# Antibody variants against the bacterial ATP synthase epsilon chain

The target is the bacterial ATP synthase epsilon chain: MAEAKKTIHLELITPSEIAIHRDVYSIIAPGIDGYLGILPGHTNLITSLKPGKLILKFGEEEKVLRIGSGYLEVTPAQVILLTEFVKVSEEEREEMEKWAIEYEPHE

The starting antibody Fv, numbered sequentially along each chain, is: VH: QVQLVQSGAEVKKPGASVKVSCKGSGYIFSNSLMHWVRQAPGQRLEWIGEINTNFGRTKYNQKFKGRVTLTVDISASTAYMELSSLRSEDTAVYYCARFELRRLELIWGQGTLVTVSS VL: DVVMTQSPLSLPVTPGEPASISCRSSQSLLDGDGFNFLNWYLQKPGQSPQLLIYGISKRASGVPDRFSGSGSGTDFTLKISRVEAEDVGVYYCMQLTFDGVTFGQGTKVEIK

In silico complex, binder last:
């Protein structure tokens, strides 16, 4: 009997679109004062991000994205990550297409 | 609905200080970036600074550094801007504005007129 | 020290005609060392600024499709395809970065 794992609802946004709209188990983000780890139930937070690696966990899998500068907002309902751009590593390119970043533009 | 309600107009003499308040509602106050902006009569909007209400971290426009202090009272859901050593050119409408990430926008208070005159 | 420069500073218009406002940044808004967004605001007389365009080209909720934004790098444009009487006011471009917020001088749009 598998126990349901808690997740975080992530919205990753660029200036032109919502790039990622997914549930993840954890987020590691490049804060201006060092890397931040966000787990389910994390306290509320808003902070600046610098360019660096964004690490998302999907169960046993990790996805590494390269992001630009931005902001991170943590609320009980979701995490909003705003960044200038998102790039995947070469290793993750094929895998990203397989797990399909599905989103609908809100505008 | 997010609302920012500012304190009323003030008349000050040169050399005095002023402290403008900005009470926020309709969001988690301790989880926001609060900006302060002013507009002198007939002039452009001018950024004063920001405060991260979660950590209390501030950033100031260099023009005002040394004369401006941004603070928050989380229990009262209120941000404050204090400007010291006032001069007549500090006469302006002072706005607080909350940065909203999803739409990349500033949500503005109604403004506070500060008049500096002899 | 980013400077935003608008032109023209005054724009008298006839209702029904197009209008165009230019905004130039002293530094590029492309990715790199900062978080750079360009927004357009309208400030009507006696009111706080209202968001028109965010992220260079996206219309805010409720903004008519006669408003459009474009540009890249250092040069940005707000266009009004057909000016209406309710469009009068002062238009500002705004850059949001980690170093702060910078506004253009404003463009006063008024009816001839």
């Amino acid at each position: 009997m598998a126990e349901a794992k808690k997740t975080i609802h992530l919205e990753l946004i660029t200036p032109s679109e919502i790039a990622i709209h997914r549930d993840v188990y954890s987020i590691i983000a490049p804060g201006i004062d060092g890397y931040l780890g966000i787990l389910p139930g994390h306290t509320n937070l808003i902070t600046s991000l610098k360019p660096g690696k964004l690490i998302l966990k999907f169960g046993e899998e990790e996805k590494v994205l390269r992001i630009g500068s931005g902001y991170l907002e943590v609320t009980p309902a979701q995490v909003i990550l705003l960044t200038e751009f998102v790039k995947v590593s070469e290793e993750e390119r094929e895998e990203m297409e397989k797990w399909a970043i599905e989103y609908e533009p809100h505008e | 609905q997010v609302q920012l309600v500012q304190s009323g107009a003030e008349v000050k003499k040169p050399g005095a200080s002023v402290k403008v308040s900005c009470k926020g509602s309709g969001y988690i106050f301790s989880n926001s970036l609060m900006h302060w902006v002013r507009q002198a009569p007939g002039q452009r909007l001018e950024w004063i600074g920001e405060i991260n209400t979660n950590f209390g971290r501030t950033k100031y426009n260099q023009k005002f550094k040394g004369r401006v202090t941004l603070t928050v009272d989380i229990s009262a859901s209120t941000a404050y801007m204090e400007l010291s050593s006032l001069r007549s050119e500090d006469t302006a409408v002072y706005y607080c504005a909350r940065f909203e990430l999803r739409r990349l926008e500033l949500i503005w208070g109604q403004g506070t007129l500060v008049t500096v005159s002899s | 020290d980013v400077v935003m420069t608008q032109s023209p500073l005054s724009l008298p218009v006839t209702p029904g005609e197009p209008a165009s406002i230019s905004c130039r940044s002293s530094q590029s808004l492309l990715d790199g060392d900062g978080f750079n967004f360009l927004n357009w605001y309208l400030q009507k007389p006696g009111q706080s600024p209202q968001l028109l365009i965010y992220g260079i080209s996206k219309r805010a909720s409720g903004v008519p499709d006669r408003f459009s934004g474009s540009g890249s790098g250092t040069d940005f444009t707000l266009k009004i395809s057909r000016v209406e009487a309710e469009d009068v006011g002062v238009y500002y471009c705004m850059q949001l970065t980690f170093d702060g917020v910078t506004f253009g001088q404003g463009t006063k749009v008024e009816i001839k």

Every structure and every effect on binding here comes from a computer model's assessment of the interface, not from measurement.

1. Light-chain F35, in CDR-L1, lies against target S69, G70, Y71, L82, T83 and E84. What does F35R do? Predicted binding is about the same, so the starting design stays. The arginine rests against target P15 instead, and heavy-chain R102 loses its hydrogen bond to target Q78. Giving up so broad a contact at no clear cost suggests that the ring contributes less than its footprint implies.

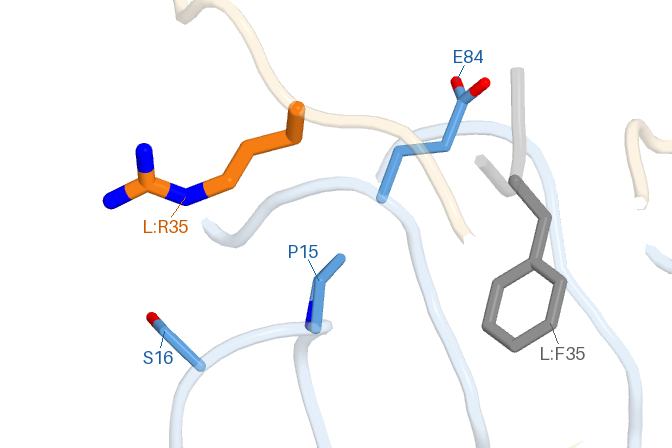
Light-chain F35R near target P15, S16 and E84, with the old binder laid onto the new pose, the old side chain gray, the new one orange and target residues blue. Here and below, any dashes link polar atoms that lie close in one sampled model; the text goes by what most predictions agree on, which may be fewer bonds.

2. Heavy-chain F55, in CDR-H2, rests on target L45. How does F55N fare? Predicted binding is far stronger, and the swap is carried forward. The asparagine only grazes target I46 and T47, but heavy-chain K59 gains a hydrogen bond to target Y71, and heavy-chain F99 shifts from target Y71 to L82. A smaller, polar side chain may let the neighboring residues settle more favorably.

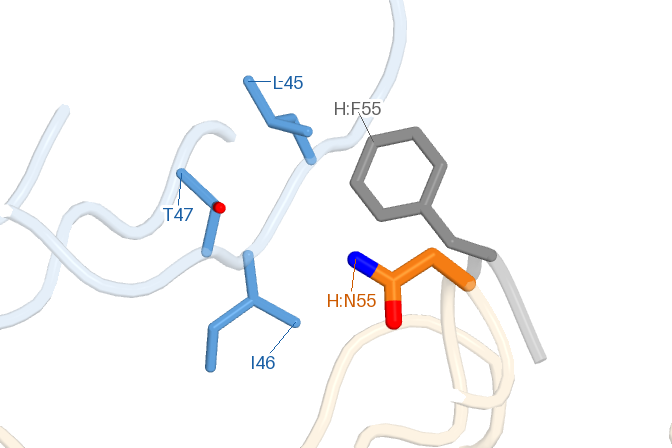
Heavy-chain F55N with target L45, I46 and T47.

3. Light-chain F37, in CDR-L1, touches target P15 and L82. What follows from F37M? The design scores level with the best design so far, and F37 stays. The methionine finds no lasting contact, and the bond between heavy-chain K59 and target Y71 disappears. At this stage, neither the ring nor that bond seems essential.

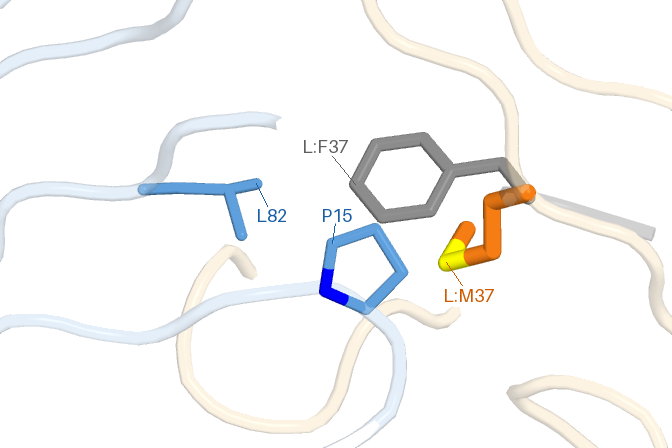
Light-chain F37M with target P15 and L82.

4. Heavy-chain L104, in CDR-H3, sits against target L82. What happens with L104A? Predicted affinity rises, and the best design so far now carries heavy-chain F55N + L104A. The alanine hardly reaches target L82. Heavy-chain L101 leaves that residue and gains target L72 and E73, while heavy-chain F99 returns to target Y71, which loses its bond to heavy-chain K59. Trimming the side chain plausibly lets the loop lie more comfortably along the target strand.

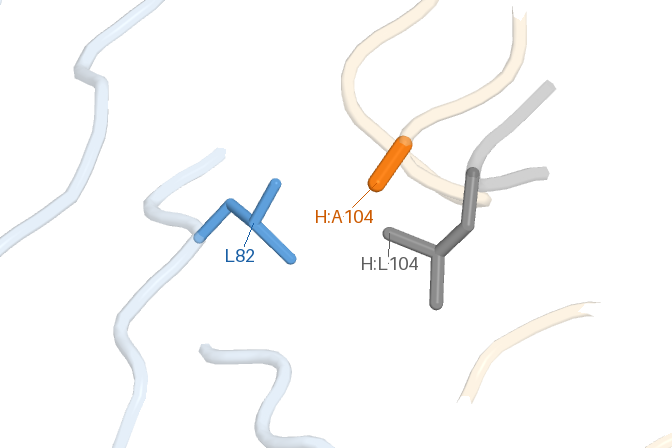
Heavy-chain L104A beside target L82.

5. Heavy-chain F99, in CDR-H3, leans on target Y71. How does F99L compare? Predicted affinity is essentially unchanged, and the swap is set aside. The leucine holds no consistent contact, heavy-chain L101 loses target L72, and light-chain F35 picks up target P15. The contact between the aromatic rings appears dispensable here.

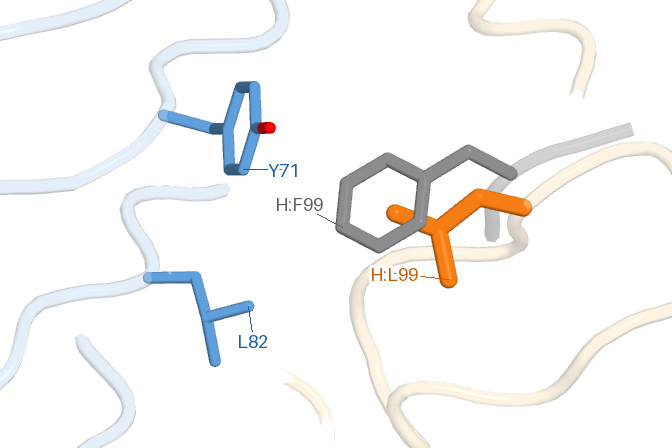
Heavy-chain F99L with target Y71 and L82.

6. Heavy-chain N31, in CDR-H1, nestles against target N44, L45 and I46 and hydrogen-bonds to the backbone of target L45, I46 and V74. What does N31Q do? It is predicted to weaken binding, so N31 stays. Glutamine keeps the bonds to target L45 and V74 and touches N44, L45 and E73, but loses both its bond and its contact with I46. The amide chemistry is the same, so the extra methylene probably spoils the spacing.

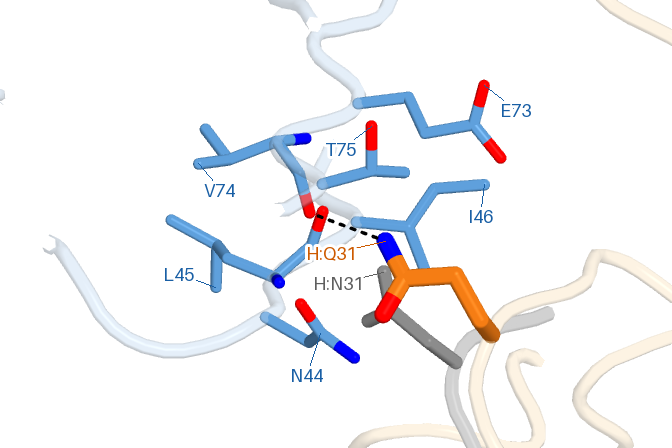
Heavy-chain N31Q with target N44, L45, I46, E73, V74 and T75.

7. Heavy-chain N31 again starts out bonded to the backbone of target L45, I46 and V74. Where does N31F land? It scores far below the best design so far and is dropped. The ring touches target N44 and L45 but makes none of those bonds, and a new bond from heavy-chain N54 to the target I46 backbone does not compensate. A bulky, nonpolar group likely fits poorly against backbone atoms that need polar partners.

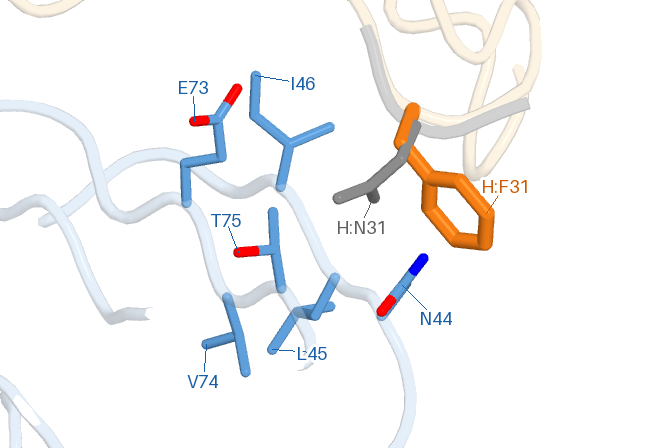
Heavy-chain N31F with target N44, L45, I46, E73, V74 and T75.

8. Heavy-chain N52, in CDR-H2, hydrogen-bonds to the backbone of target I46. What is the effect of N52D? Predicted affinity falls sharply, and N52 is retained. The aspartate merely brushes target I46, and heavy-chain N31 no longer nestles against that residue, although heavy-chain R102 gains target I80. Aspartate has nearly the same shape as asparagine but cannot donate a side-chain hydrogen bond, so the likely cost is a lost bond and a poorly accommodated charge.

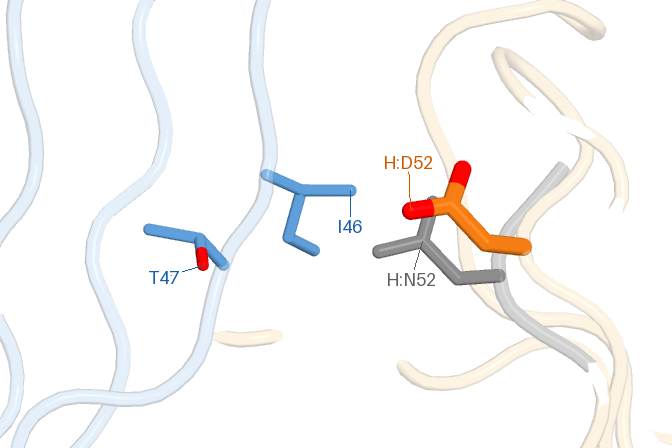
Heavy-chain N52D with target I46 and T47.

9. Light-chain L96, in CDR-L3, contacts target Y71. How does L96M turn out? The two designs perform alike in silico, and L96 stays. The more flexible methionine only skims target Y71, with no changes elsewhere, which suggests that this contact carries little weight.

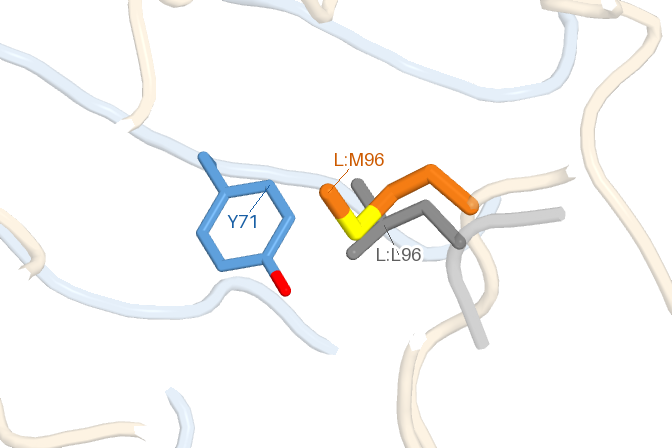
Light-chain L96M beside target Y71.

10. Light-chain F98, in CDR-L3, rests against target S69. What comes of F98E? Predicted binding holds steady, and the swap is not kept. The glutamate still touches target S69 and adds a hydrogen bond to it, but sits near the negatively charged target E84. Light-chain N36 also gains target P15. The new bond and the charge repulsion may roughly cancel.

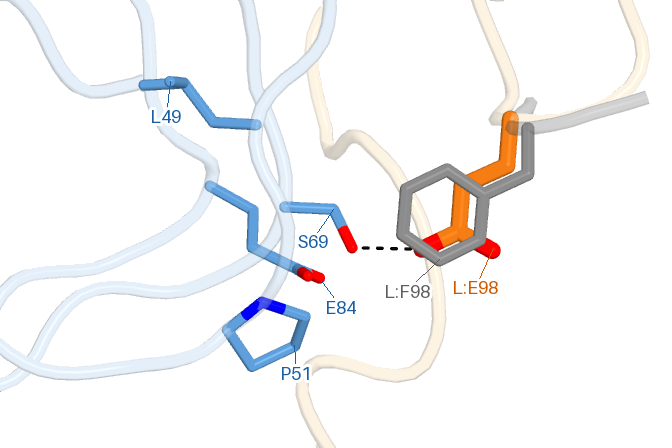
Light-chain F98E with target L49, P51, S69 and E84.

11. Heavy-chain N31 links the backbone of target L45 and I46 with that of V74. How does N31M fare? It underperforms in silico and is set aside. Methionine touches target N44 and L45 without forming the hydrogen bonds, while heavy-chain N54 gains target I46. Its flexibility may explain why it costs less than phenylalanine, but all three replacements point to a preference for a short amide.

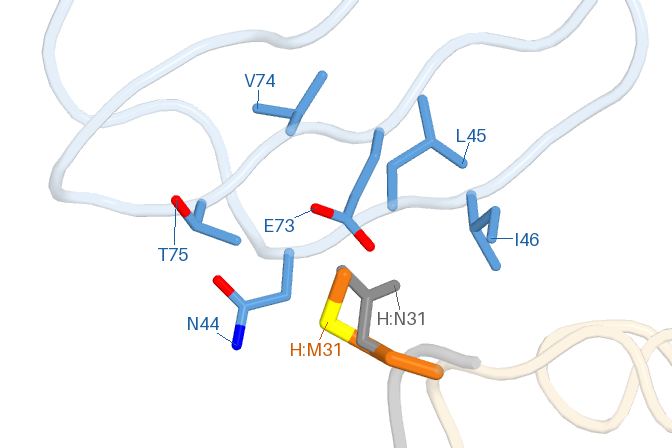
Heavy-chain N31M with target N44, L45, I46, E73, V74 and T75.

12. Heavy-chain L101, in CDR-H3, lies across target Y71, L72, E73 and I80. What does L101Y do? Predicted binding is much weaker, so L101 stays. The tyrosine keeps target Y71, E73 and I80 but trades L72 for I46. Target I46 in turn gains close contact with heavy-chain N52 and loses it with heavy-chain N31. The larger ring probably crowds the region where these asparagines meet the target.

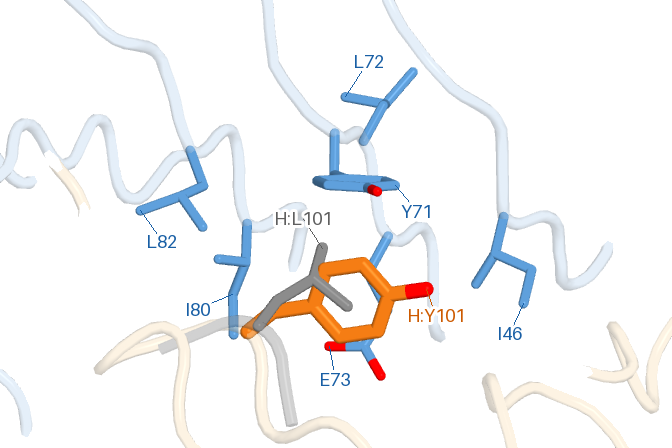
Heavy-chain L101Y with target I46, Y71, L72, E73, I80 and L82.

13. Light-chain F37 now touches target P15, L82 and T83. What happens with F37Y? Predicted affinity hardly moves, and phenylalanine remains. The tyrosine keeps target P15 and L82 but not T83. Its hydroxyl gains no hydrogen bond to the target, so it seems tolerated without adding anything.

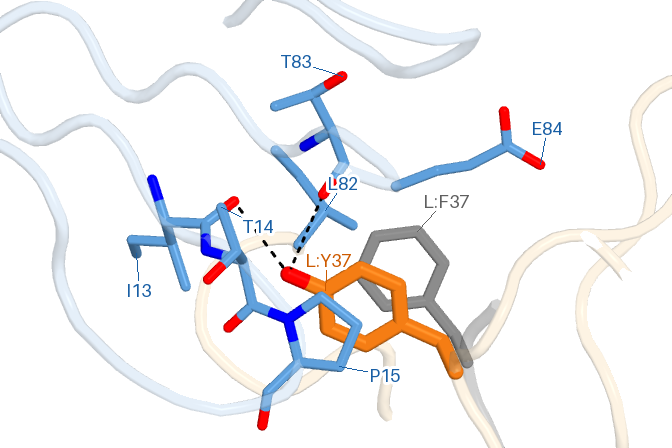
Light-chain F37Y with target I13, T14, P15, L82, T83 and E84.

14. Heavy-chain I28, in CDR-H1, contacts target T75. How does I28L compare? It scores about even with the best design so far and is not carried forward. The leucine meets target N44 instead, while hydrogen bonds appear from heavy-chain K59 to target S48 and from light-chain K58 to the target S16 backbone. The contacts do not explain why these additions bring no gain.

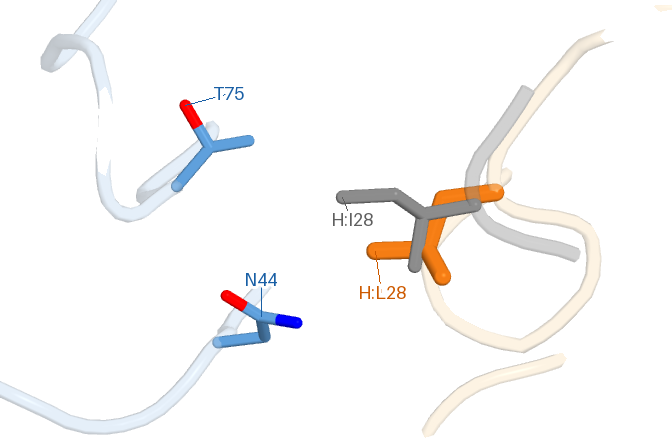
Heavy-chain I28L with target N44 and T75.

15. Light-chain F35 at this point lies on target S69, G70 and Y71. What is the effect of F35T? The swap is predicted to strengthen binding and joins heavy-chain F55N + L104A. The threonine only brushes target P15 and S16. On the heavy chain, E50 gains a hydrogen bond to target Y71, K59 gains one to target S48, and N54 meets target I46, though L101 loses target L72. Since arginine also removes the ring yet brings no gain, the small size of threonine may be what lets the interface resettle favorably.

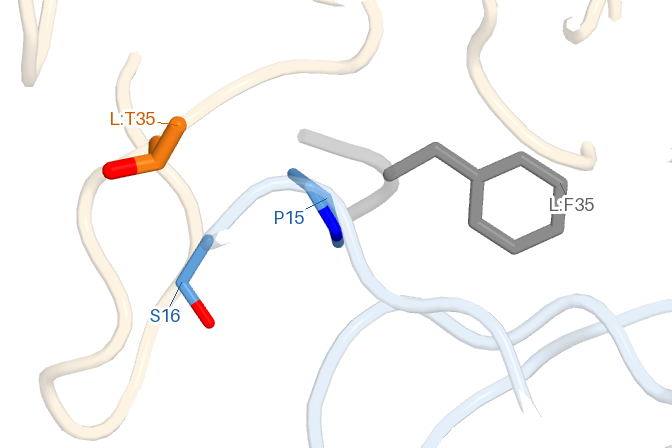
Light-chain F35T near target P15 and S16, with the old binder laid onto the new pose.

16. Heavy-chain N54, in CDR-H2, sits against target I46. Where does N54D land? It scores below the best design so far, and N54 stays. The aspartate makes only glancing contact with target N44, L45 and I46, and heavy-chain L101 loses target E73. As at heavy-chain position 52, a negative charge seems ill suited to this uncharged stretch of the target.

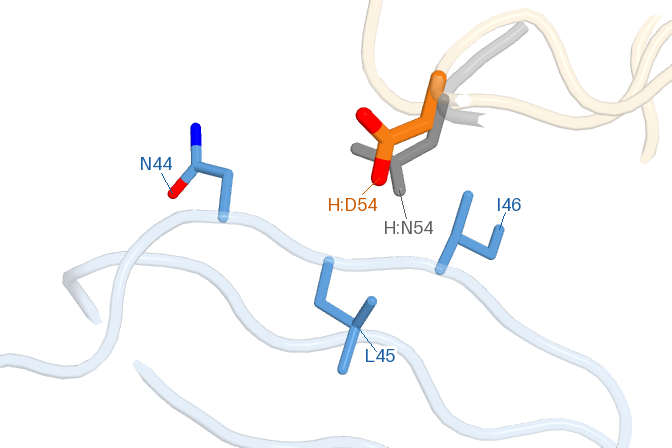
Heavy-chain N54D with target N44, L45 and I46.

17. Light-chain F37 now spans target I13, T14, P15, L82 and T83. What follows from F37I? Predicted affinity falls, and the swap is dropped. Isoleucine reaches only target L82, and heavy-chain E50 and K59 lose their bonds to target Y71, although heavy-chain L101 and light-chain L96 gain contacts. Methionine is tolerated here before light-chain F35T, so either the ring matters more after that swap or the branched shape of isoleucine fits poorly.

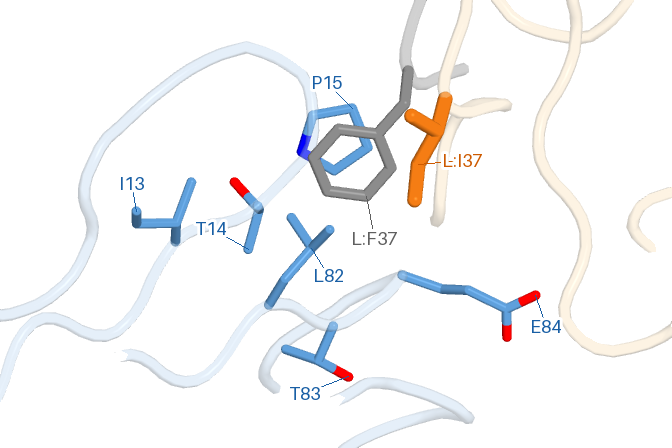
Light-chain F37I with target I13, T14, P15, L82, T83 and E84.

18. Light-chain L29, in CDR-L1, just grazes target E84. What does L29M do? Predicted binding is much the same, and L29 stays. The longer methionine makes fuller contact with target E84, but a nonpolar side chain against a charged loop residue probably offers little.

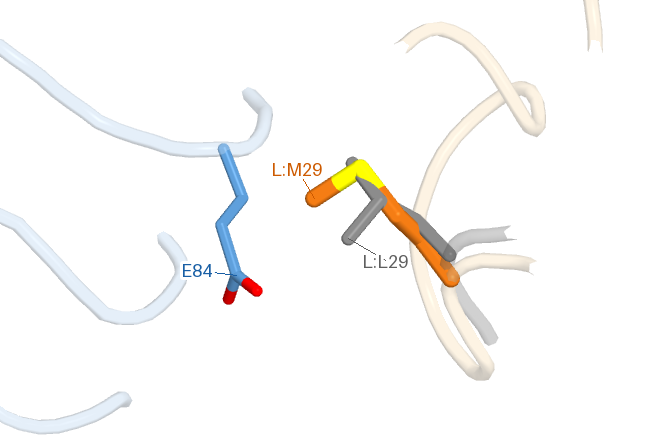
Light-chain L29M beside target E84.

The best design overall combines heavy-chain F55N + L104A with light-chain F35T. Its predicted binding is far stronger than that of the starting design, and its interface is modelled with confidence.

Its sequence is: VH: QVQLVQSGAEVKKPGASVKVSCKGSGYIFSNSLMHWVRQAPGQRLEWIGEINTNNGRTKYNQKFKGRVTLTVDISASTAYMELSSLRSEDTAVYYCARFELRRAELIWGQGTLVTVSS VL: DVVMTQSPLSLPVTPGEPASISCRSSQSLLDGDGTNFLNWYLQKPGQSPQLLIYGISKRASGVPDRFSGSGSGTDFTLKISRVEAEDVGVYYCMQLTFDGVTFGQGTKVEIK

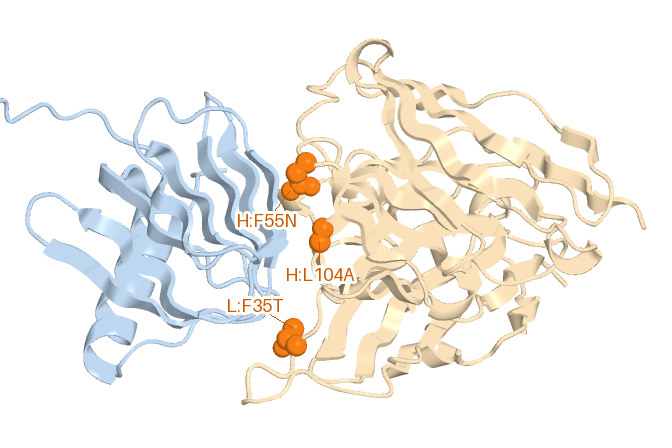
The whole final complex, with the target pale blue, the binder pale orange and the side chains that differ from the start as orange spheres.

Against this target, the predictions favor short, neutral amides facing the stretch from N44 to I46. Heavy-chain N31 bonds to the backbone of target L45, I46 and V74, heavy-chain N52 bonds to the backbone of target I46, and heavy-chain N54 rests against that same residue. They also favor leucine at heavy-chain 101, over target Y71, E73 and I80, and, in the final setting, an aromatic ring at light-chain 37, against target P15 and L82.

Polar contacts surround this core in the final model. Heavy-chain R57 and R102 form salt bridges with target D33 and E11, respectively, and light-chain D31 forms one with target K87. Heavy-chain E50 and K59 hydrogen-bond to target Y71, which heavy-chain L33 also touches. None of these binder positions is varied, so their individual worth is untested.

The predictions favor smaller side chains at heavy-chain 55 and 104 and light-chain 35, where asparagine, alanine and threonine make little contact themselves but appear to let other residues fit. They disfavor longer or nonpolar replacements at heavy-chain 31, aspartate at heavy-chain 52 or 54, tyrosine at heavy-chain 101 and isoleucine at light-chain 37.